Tuning an antibody against a Streptomyces PucR family regulator

Our target is a PucR family transcriptional regulator from Streptomyces, or possibly one domain of it: MSPIVPSLPPHLVQLGFDYVLAVEAGDDATVARLAPEVEQLPGLLPGIAELIVFPVTALSDDTDPCADSFVLDEVGVIYLMAIREWATHAPAAAAPGIARTVAHFVGQVLADAPTDVVRALQALRDERVARARSVVENVVALHR

Our starting binder is an antibody Fv: VH: QVQLQESGPGLVKPSETLSLTCTVSGFSIRYIELHWVRQAPGKGLEWLGVIDHNGKTNYNTPFTSRLTISVDTSKNQFSLKLSSVTAADTAVYYCARDRARAFDHWGQGTLVTVSS VL: EIVLTQSPDFQSVTPKEKVTITCRASQSVQFLLHWYQQKPDQSPKLLIKHDYILQSGIPSRFSGSGSGTDFTLTINSLEAEDAATYYCQQGYDDPVTFGQGTKLEIK

Predicted complex (target, then binder):
């Protein structure tokens, strides 16, 4: 059973986004350095994809979106289901391809221009890591 | 402003057909799926079936011989018919909008009592 | 069909305490597990979509987590208005199924 990692600890959110960023940027040295840990965690990149896509599928401007918004939501779900199956069943060497597919989603759906993909990924990483740290701090506070 | 509203008779005699309408406003029914869910008094939620905007349906197995769900796009209405009802069909009936595999809006529900 | 089993069926809870409700699926539903709150005489209300995505207008004391077959809804500091019945629902495969429900009451 492949893991779903929606409440990833902050260091894994960081790791997954850093890997996607390195792949998108063509930073082969960083990809090679991160690959051993990423490859041991087949649920990591699907979890990063979820952190990117879920807000899109949860959002509509409100006044009831057009039909394209419903189609985008369903395509997002299908995309995430496919990413999870791919990561679960493919060899570990598929990790760069999965990462490129995640970065491509950002470029086609979220970024205003193709040259903004790295900036968008960095902003998402920073926000999602901060959210993950806030969750951990709330749990620690409740146990004190 | 999204609204779903169930309507229909609150009392149905055994062996007759339960017939309900869900009227939709505040959003386009293009590309949506509309589900029917019921809840017997004091019990949990039971999924009945779904219809898409093209009229394609999928019914929960226990209801396949008795259930008909339909859509009238000119009226923004969905309909449910459940034939040959018994007291076991007494429940609150909801219509619900599917968005990304979750039900983000529900009607208020309408109680249907099956009694002589 | 995919069976969802919630635990506990019922819990009586003191305000400000942490409440944990679990939902176990008979097979993987990936991330397609959702949580609803239903107060007496009301329609269900979507709290959490896709395992952990908190819906707009839902207080931040609610959170979801889980993986594949095991999911948890947590209320970190229970308020009196949280007395309700909670349901999980999977959207992975037809037929759509719900857990049997967990009723929370306030002491």
């Amino acid at each position: 059973m492949s893991p779903i990692v929606p409440s990833l600890p902050p260091h894994l959110v960081q790791l997954g986004f850093d890997y996607v960023l390195a792949v998108e940027a063509g930073d082969d040295a960083t990809v090679a350095r991160l690959a051993p840990e990423v490859e041991q965690l087949p649920g990591l990149l699907p979890g990063i994809a979820e952190l990117i896509v879920f807000p899109v599928t949860a959002l509509s401007d409100d006044t009831d979106p057009c039909a394209d918004s419903f189609v985008l939501d369903e395509v997002g779900v299908i995309y995430l289901m496919a990413i999870r199956e791919w990561a679960t069943h493919a060899p570990a060497a598929a990790a760069p391809g999965i990462a490129r597919t995640v970065a491509h989603f950002v470029g086609q759906v979220l970024a205003d221009a193709p040259t903004d993909v790295v900036r968008a990924l960095q902003a998402l990483r920073d926000e999602r890591v901060a959210r993950a740290r806030s969750v951990v701090e709330n749990v620690v506070a409740l146990h004190r | 402003q999204v609204q779903l509203q169930e309507s229909g008779p609150g009392l149905v005699k055994p062996s007759e057909t339960l017939s309900l309408t869900c009227t939709v406003s505040g959003f386009s029914i293009r590309y949506i799926e509309l589900h029917w869910v019921r809840q017997a008094p004091g019990k949990g939620l039971e999924w009945l079936g779904v219809i898409d905007h093209n009229g394609k349906t999928n019914y929960n197995t226990p209801f396949t011989s008795r259930l008909t769900i339909s859509v009238d796009t000119s009226k923004n209405q969905f309909s449910l018919k459940l034939s040959s009802v018994t007291a076991a069909d007494t429940a609150v009936y909801y219509c619900a909008r599917d968005r990304a595999r979750a039900f983000d809006h529900w009607g208020q529900g309408t109680l249907v009592t099956v009694s002589s | 069909e995919i069976v969802l089993t919630q635990s506990p069926d019922f819990q009586s809870v003191t305000p400000k305490e942490k409440v944990t409700i679990t939902c176990r699926a008979s097979q993987s539903v990936q991330f397609l597990l959702h949580w609803y709150q239903q107060k007496p005489d009301q329609s269900p209300k979507l709290l959490i979509k896709h395992d952990y995505i908190l819906q707009s207008g839902i207080p931040s004391r609610f959170s979801g987590s889980g993986s594949g077959t095991d999911f948890t809804l947590t209320i970190n500091s229970l308020e009196a208005e949280d007395a309700a019945t909670y349901y999980c629902q999977q959207g992975y495969d037809d037929p759509v199924t719900f857990g049997q429900g967990t009723k929370l009451e306030i002491k």

Binder residues carry H: for the heavy chain or L: for the light chain, and target residues have no prefix. Numbering runs sequentially along each chain and follows no antibody scheme. All the structures and binding effects here are predicted by computation, and none is measured at the bench.

The site is mostly helical. The light chain covers a hydrophobic surface formed by Phe54, Val77, Leu80 and Met81, with Glu50, Arg84 and Glu85 alongside. The heavy chain gathers around Phe70 and the acidic pair Asp73 and Glu74. Each step makes one or more swaps in the best design so far, which we call the parent sequence, and is judged against it.

We begin with L:Gln30Tyr in CDR-L1, and computed binding is essentially unchanged. The glutamine rests against Met81 and Arg84 and hydrogen-bonds to Glu85. In a shifted pose, the tyrosine leaves Met81 but keeps Arg84 and the bond to Glu85, which may be why it is tolerated. The parent sequence stays as it is.

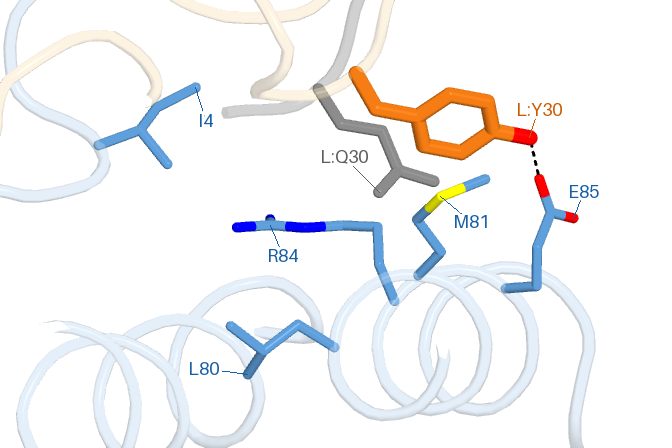
L:Gln30Tyr near Met81, Arg84 and Glu85, with the old side chain gray, the new one orange and target residues blue. The close-ups each come from a single predicted structure, whose polar contacts are dashed; the description keeps to bonds found in a majority of the models.

Next comes L:Tyr52Thr in CDR-L2, which is computed to be about neutral. The tyrosine touches Pro6 and Phe54, whereas threonine makes no lasting contact, and elsewhere L:Asn76 parts from Leu142. These contacts seem to count for little here, but with nothing gained, we keep the tyrosine.

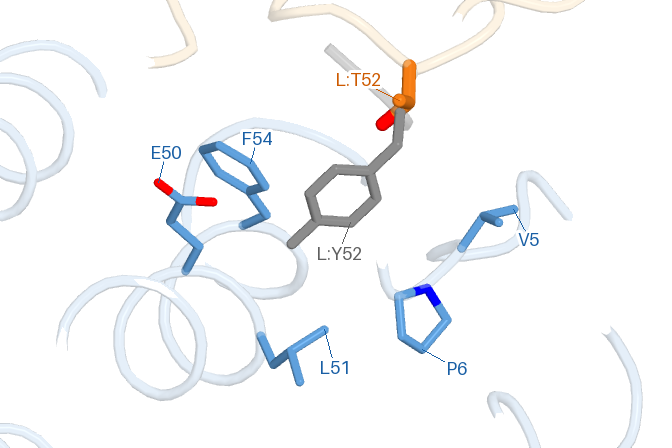
L:Tyr52Thr, shown with Pro6, Leu51 and Phe54.

One position along, we try L:Ile53Glu, and computed binding goes down sharply. The isoleucine lies against Phe54. The variant has no reliable pose, so we can only infer that a carboxylate is costly to bury beside that aromatic ring.

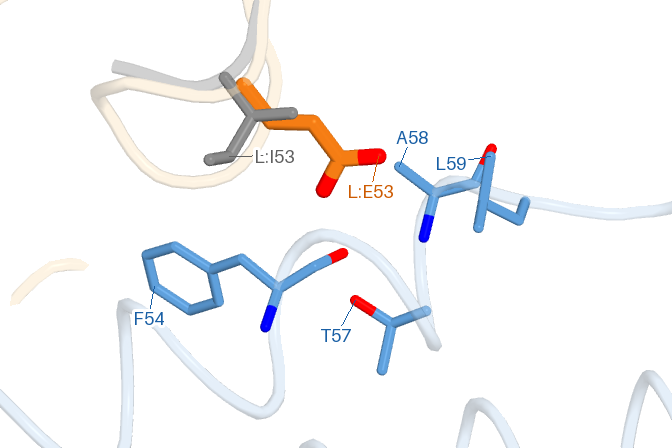
L:Ile53Glu laid onto the parent's pose, near Phe54, Ala58 and Leu59.

In CDR-H3, H:Arg99Phe is computed to be strongly unfavorable. The arginine hydrogen-bonds to Ser60, leans on Phe70 and forms a salt bridge with Asp73. The variant cannot be placed with confidence, but phenylalanine offers neither charge nor a hydrogen-bond donor, a likely reason for the drop.

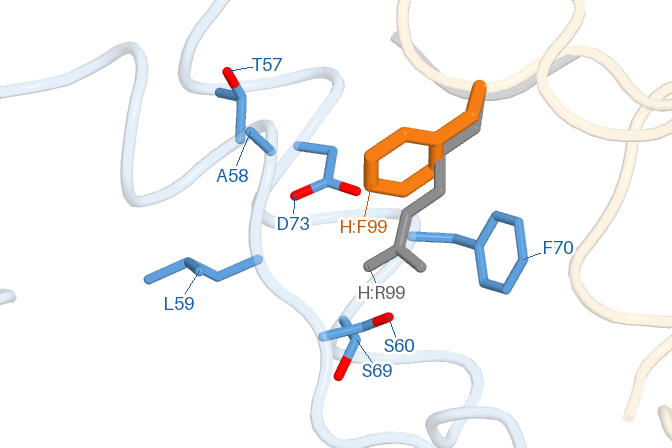
H:Arg99Phe laid onto the parent's pose, among Ser60, Phe70 and Asp73.

Now we pair H:Arg99Ile with L:Ile53Met, and computed binding falls a long way. No trustworthy pose emerges to show what replaces the old contacts. Losing the charge opposite Asp73 is a plausible cause, though we cannot separate it from the change beside Phe54.

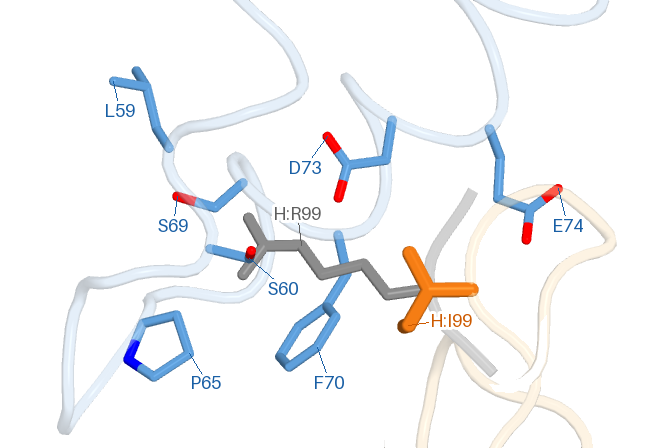
H:Arg99Ile, with Ser60, Phe70, Asp73 and Glu74 in view.

Back in CDR-L1, L:Gln30Ile is computed to be highly unfavorable, and its pose is uncertain. Glutamine and tyrosine can both donate a hydrogen bond to Glu85. Isoleucine cannot, and its branched, nonpolar shape may sit poorly at this charged edge.

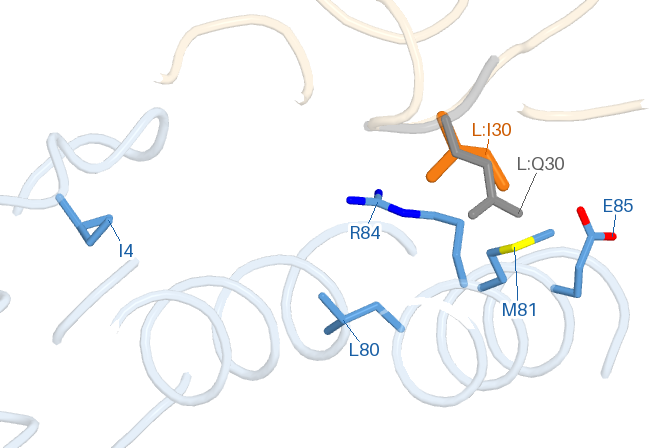
L:Gln30Ile beside Met81, Arg84 and Glu85.

With H:Asp98Ile in CDR-H3, computed binding goes up. Old and new side chains alike only graze Phe70, so direct contact does not explain the gain. Elsewhere, H:Tyr31 picks up Phe70 and L:Tyr52 lets go of Pro6. Perhaps it helps to remove a negative charge from a loop facing an acidic surface. This swap joins the parent sequence.

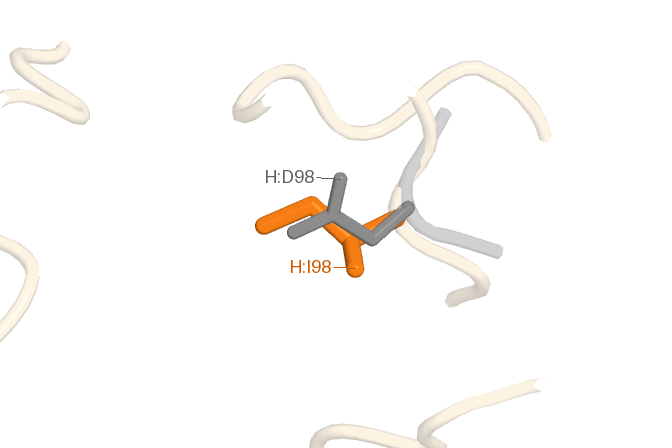
H:Asp98Ile, with no target residue near enough to be drawn.

The next step, H:Arg99Gln, is computed to be unfavorable. In the current parent, the arginine forms salt bridges with Asp62 and Asp73 while touching Phe70. Glutamine keeps Phe70 and hydrogen-bonds to Asp73, and L:Tyr92 gains a bond to Glu85. Neutral hydrogen bonds apparently fall short of the charge pairing.

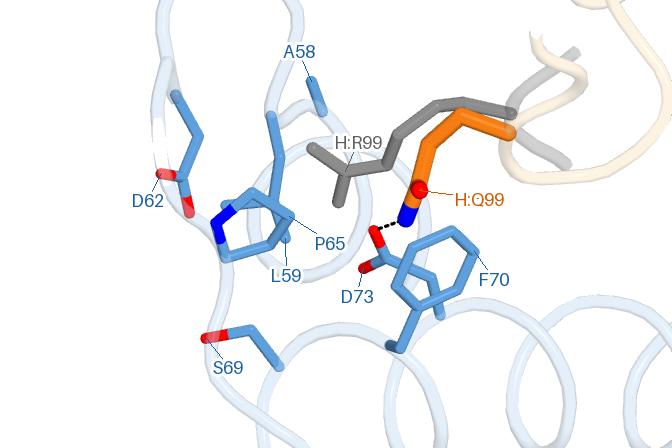
H:Arg99Gln near Asp62, Phe70 and Asp73.

At the same position, H:Arg99Leu sends computed binding steeply down. Leucine still meets Phe70, but the links to Asp62 and Asp73 are gone. The series suggests that polar chemistry matters most here: arginine does best, glutamine preserves part of its role, and nonpolar side chains fare worst.

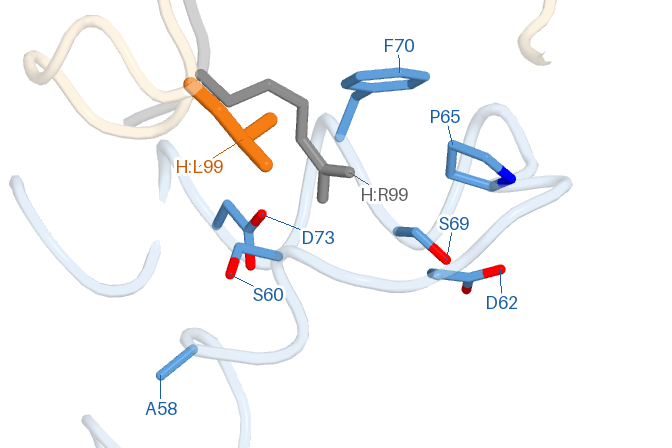
H:Arg99Leu, shown with Asp62, Phe70 and Asp73.

We then combine H:Asp52Ser in CDR-H2 with L:Asp51Tyr in CDR-L2, and the pair is computed to be favorable. Neither aspartate has a stable target contact, nor does the serine, but the tyrosine hydrogen-bonds to Glu50. H:Arg99 also regains Ser60, and L:Tyr52 returns to Pro6. The new bond may help, as may shedding negative charge against an acidic site, but neither swap is tested alone. Both are carried forward.

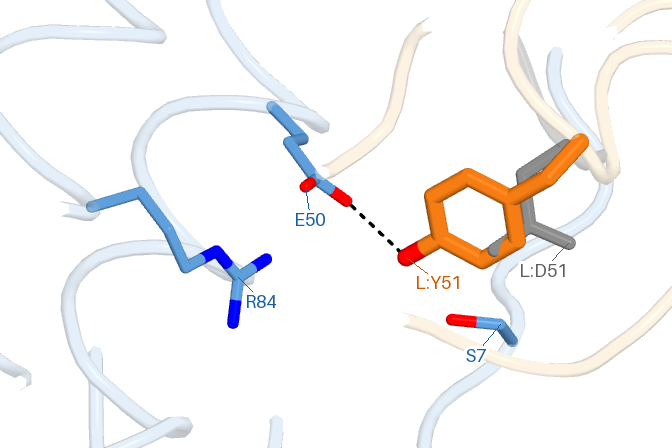
L:Asp51Tyr among Ser7, Glu50 and Arg84.

With L:Gln30Gly, computed binding goes down. The glutamine lies along Met81 and Arg84, hydrogen-bonding to the Met81 backbone and to Glu85, and glycine keeps none of this. H:Arg99 loses Ser60 too, and new contacts of H:Phe27 with Pro65 and L:Tyr52 with Leu51 do not appear to compensate. Together with the tyrosine and isoleucine results, this argues for a donor that reaches Glu85.

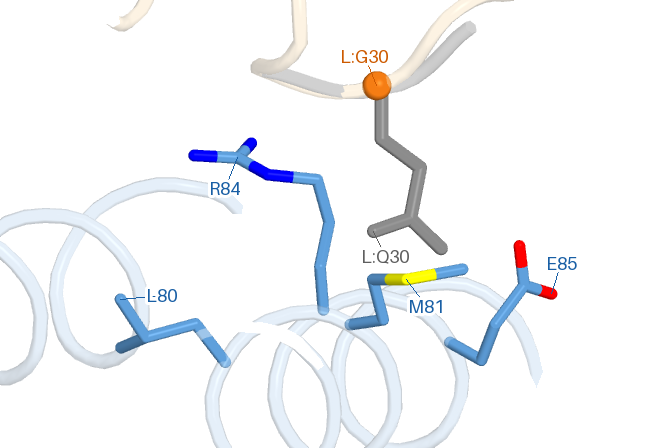
L:Gln30Gly next to Met81, Arg84 and Glu85.

Returning to CDR-L2, L:Ile53Val is computed to be favorable. The isoleucine by now touches Ile4, Phe54, Ala58 and Leu59. Valine, a carbon smaller, keeps all but Ile4, while L:Tyr52 again leaves Pro6. No added contact explains the gain, though the smaller hydrophobic group may fit more comfortably. Valine enters the parent sequence.

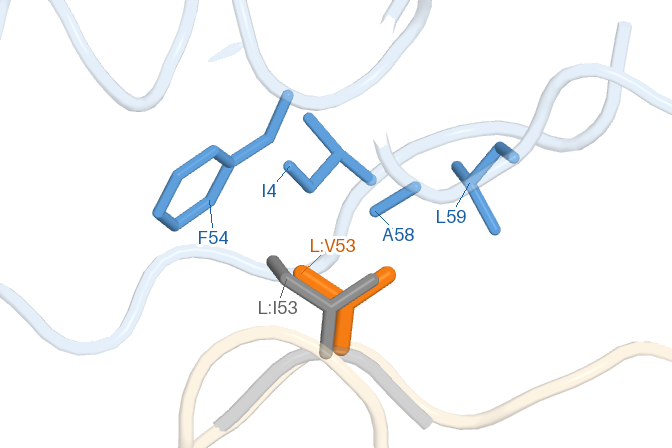
L:Ile53Val with Ile4, Phe54, Ala58 and Leu59.

Next we make H:Ala100Leu in CDR-H3 together with L:His50Tyr in CDR-L2, and computed binding goes down heavily. The alanine sits against Thr57 and Asp73, whereas leucine meets Asp73 and Glu74. The histidine touches Phe54, Thr57 and Ala58 and hydrogen-bonds to Thr57, but tyrosine retains only Phe54. Nearby, H:Arg101 loses its salt bridge to Glu74, and both it and L:Leu32 come away from Val77, although L:Tyr52 gains Val5 and L:Tyr92 bonds to Glu85. Extra bulk probably disturbs the middle of the interface, and either swap could be responsible.

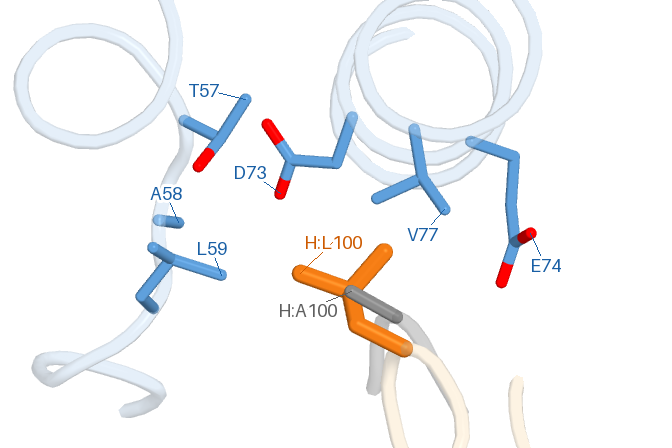
H:Ala100Leu amid Thr57, Asp73, Glu74 and Val77.

Combining L:Tyr51Ile with L:Val53Ile is computed to be unfavorable. The tyrosine hydrogen-bonds to Glu50 and rests against Glu50 and Phe54, while its replacement finds no steady partner. L:Ile53 recovers Ile4, but it reverses a swap already computed to be favorable. Both changes may therefore contribute, and we keep neither.

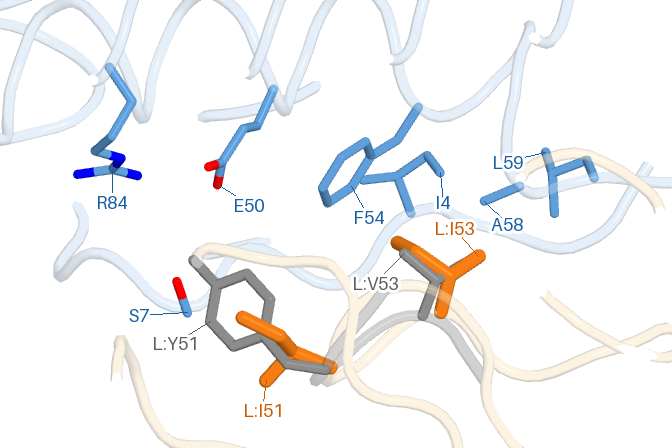
L:Tyr51Ile and L:Val53Ile, with Ile4, Glu50, Phe54 and Leu59.

When the framework swap L:Lys49Met accompanies L:His50Val, computed binding drops markedly. The lysine hydrogen-bonds to the Thr57 backbone and touches Ala58, whereas methionine meets Leu59 instead. Valine keeps only Phe54 of the histidine's partners. H:Ala100 also loses Thr57 and Asp73, and L:Tyr51 stops packing against Glu50, though L:Tyr52 regains Pro6. Losing the hydrogen bonding to Thr57 is a likely cause, but we cannot divide the effect between the swaps.

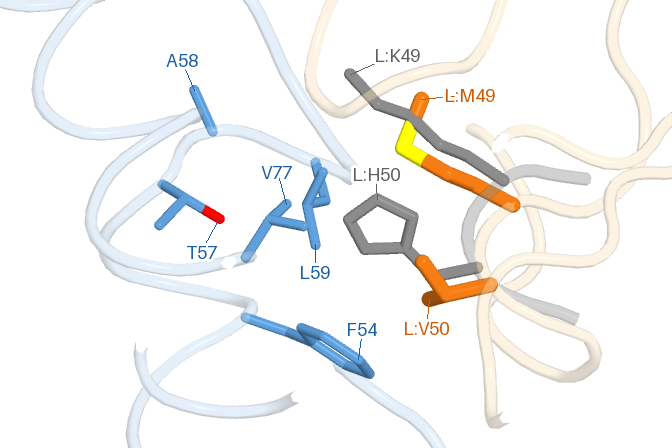
L:Lys49Met and L:His50Val near Phe54, Thr57, Ala58 and Leu59.

The best design overall carries H:Asp52Ser, H:Asp98Ile, L:Asp51Tyr and L:Ile53Val. Its computed binding is far better than that of the start, and its interface is predicted with confidence.

Here is its sequence: VH: QVQLQESGPGLVKPSETLSLTCTVSGFSIRYIELHWVRQAPGKGLEWLGVISHNGKTNYNTPFTSRLTISVDTSKNQFSLKLSSVTAADTAVYYCARIRARAFDHWGQGTLVTVSS VL: EIVLTQSPDFQSVTPKEKVTITCRASQSVQFLLHWYQQKPDQSPKLLIKHYYVLQSGIPSRFSGSGSGTDFTLTINSLEAEDAATYYCQQGYDDPVTFGQGTKLEIK

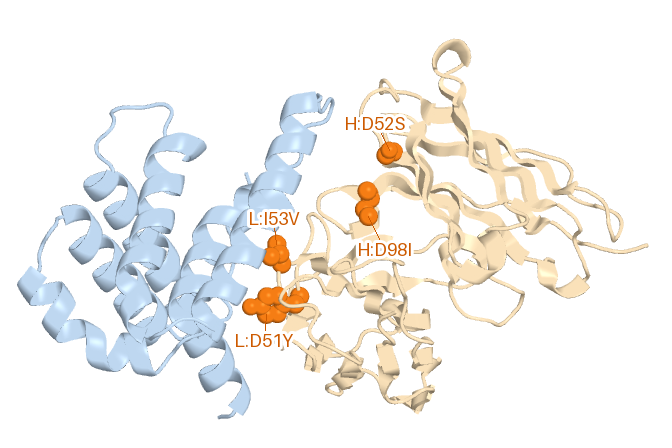
The whole final complex, with the target pale blue, the binder pale orange and the side chains that differ from the start as orange spheres.

So what does this target want from a binder? On the heavy chain, the predictions favor positive charge facing the acidic patch, with H:Arg99 reaching Asp62 and Asp73 while resting on Phe70. H:Arg101 pairs with Glu74 in the model, although it is never swapped. Designs that shed the aspartates at H:52, H:98 and L:51 are also favored.

On the light chain, the predictions favor a compact hydrophobic residue at L:53, against Phe54, Ala58 and Leu59, while the unvaried L:Phe31 and L:Leu32 cover Val77 and Met81. Around these they favor hydrogen-bonding side chains: glutamine or tyrosine at L:30 for Glu85 and, on the evidence of paired swaps, L:Tyr51 for Glu50 and L:Lys49 and L:His50 for Thr57. They argue against an uncharged residue at H:99, an acid at L:53, losing the donor at L:30, making L:49 and L:50 both nonpolar, and enlarging H:100 and L:50 together.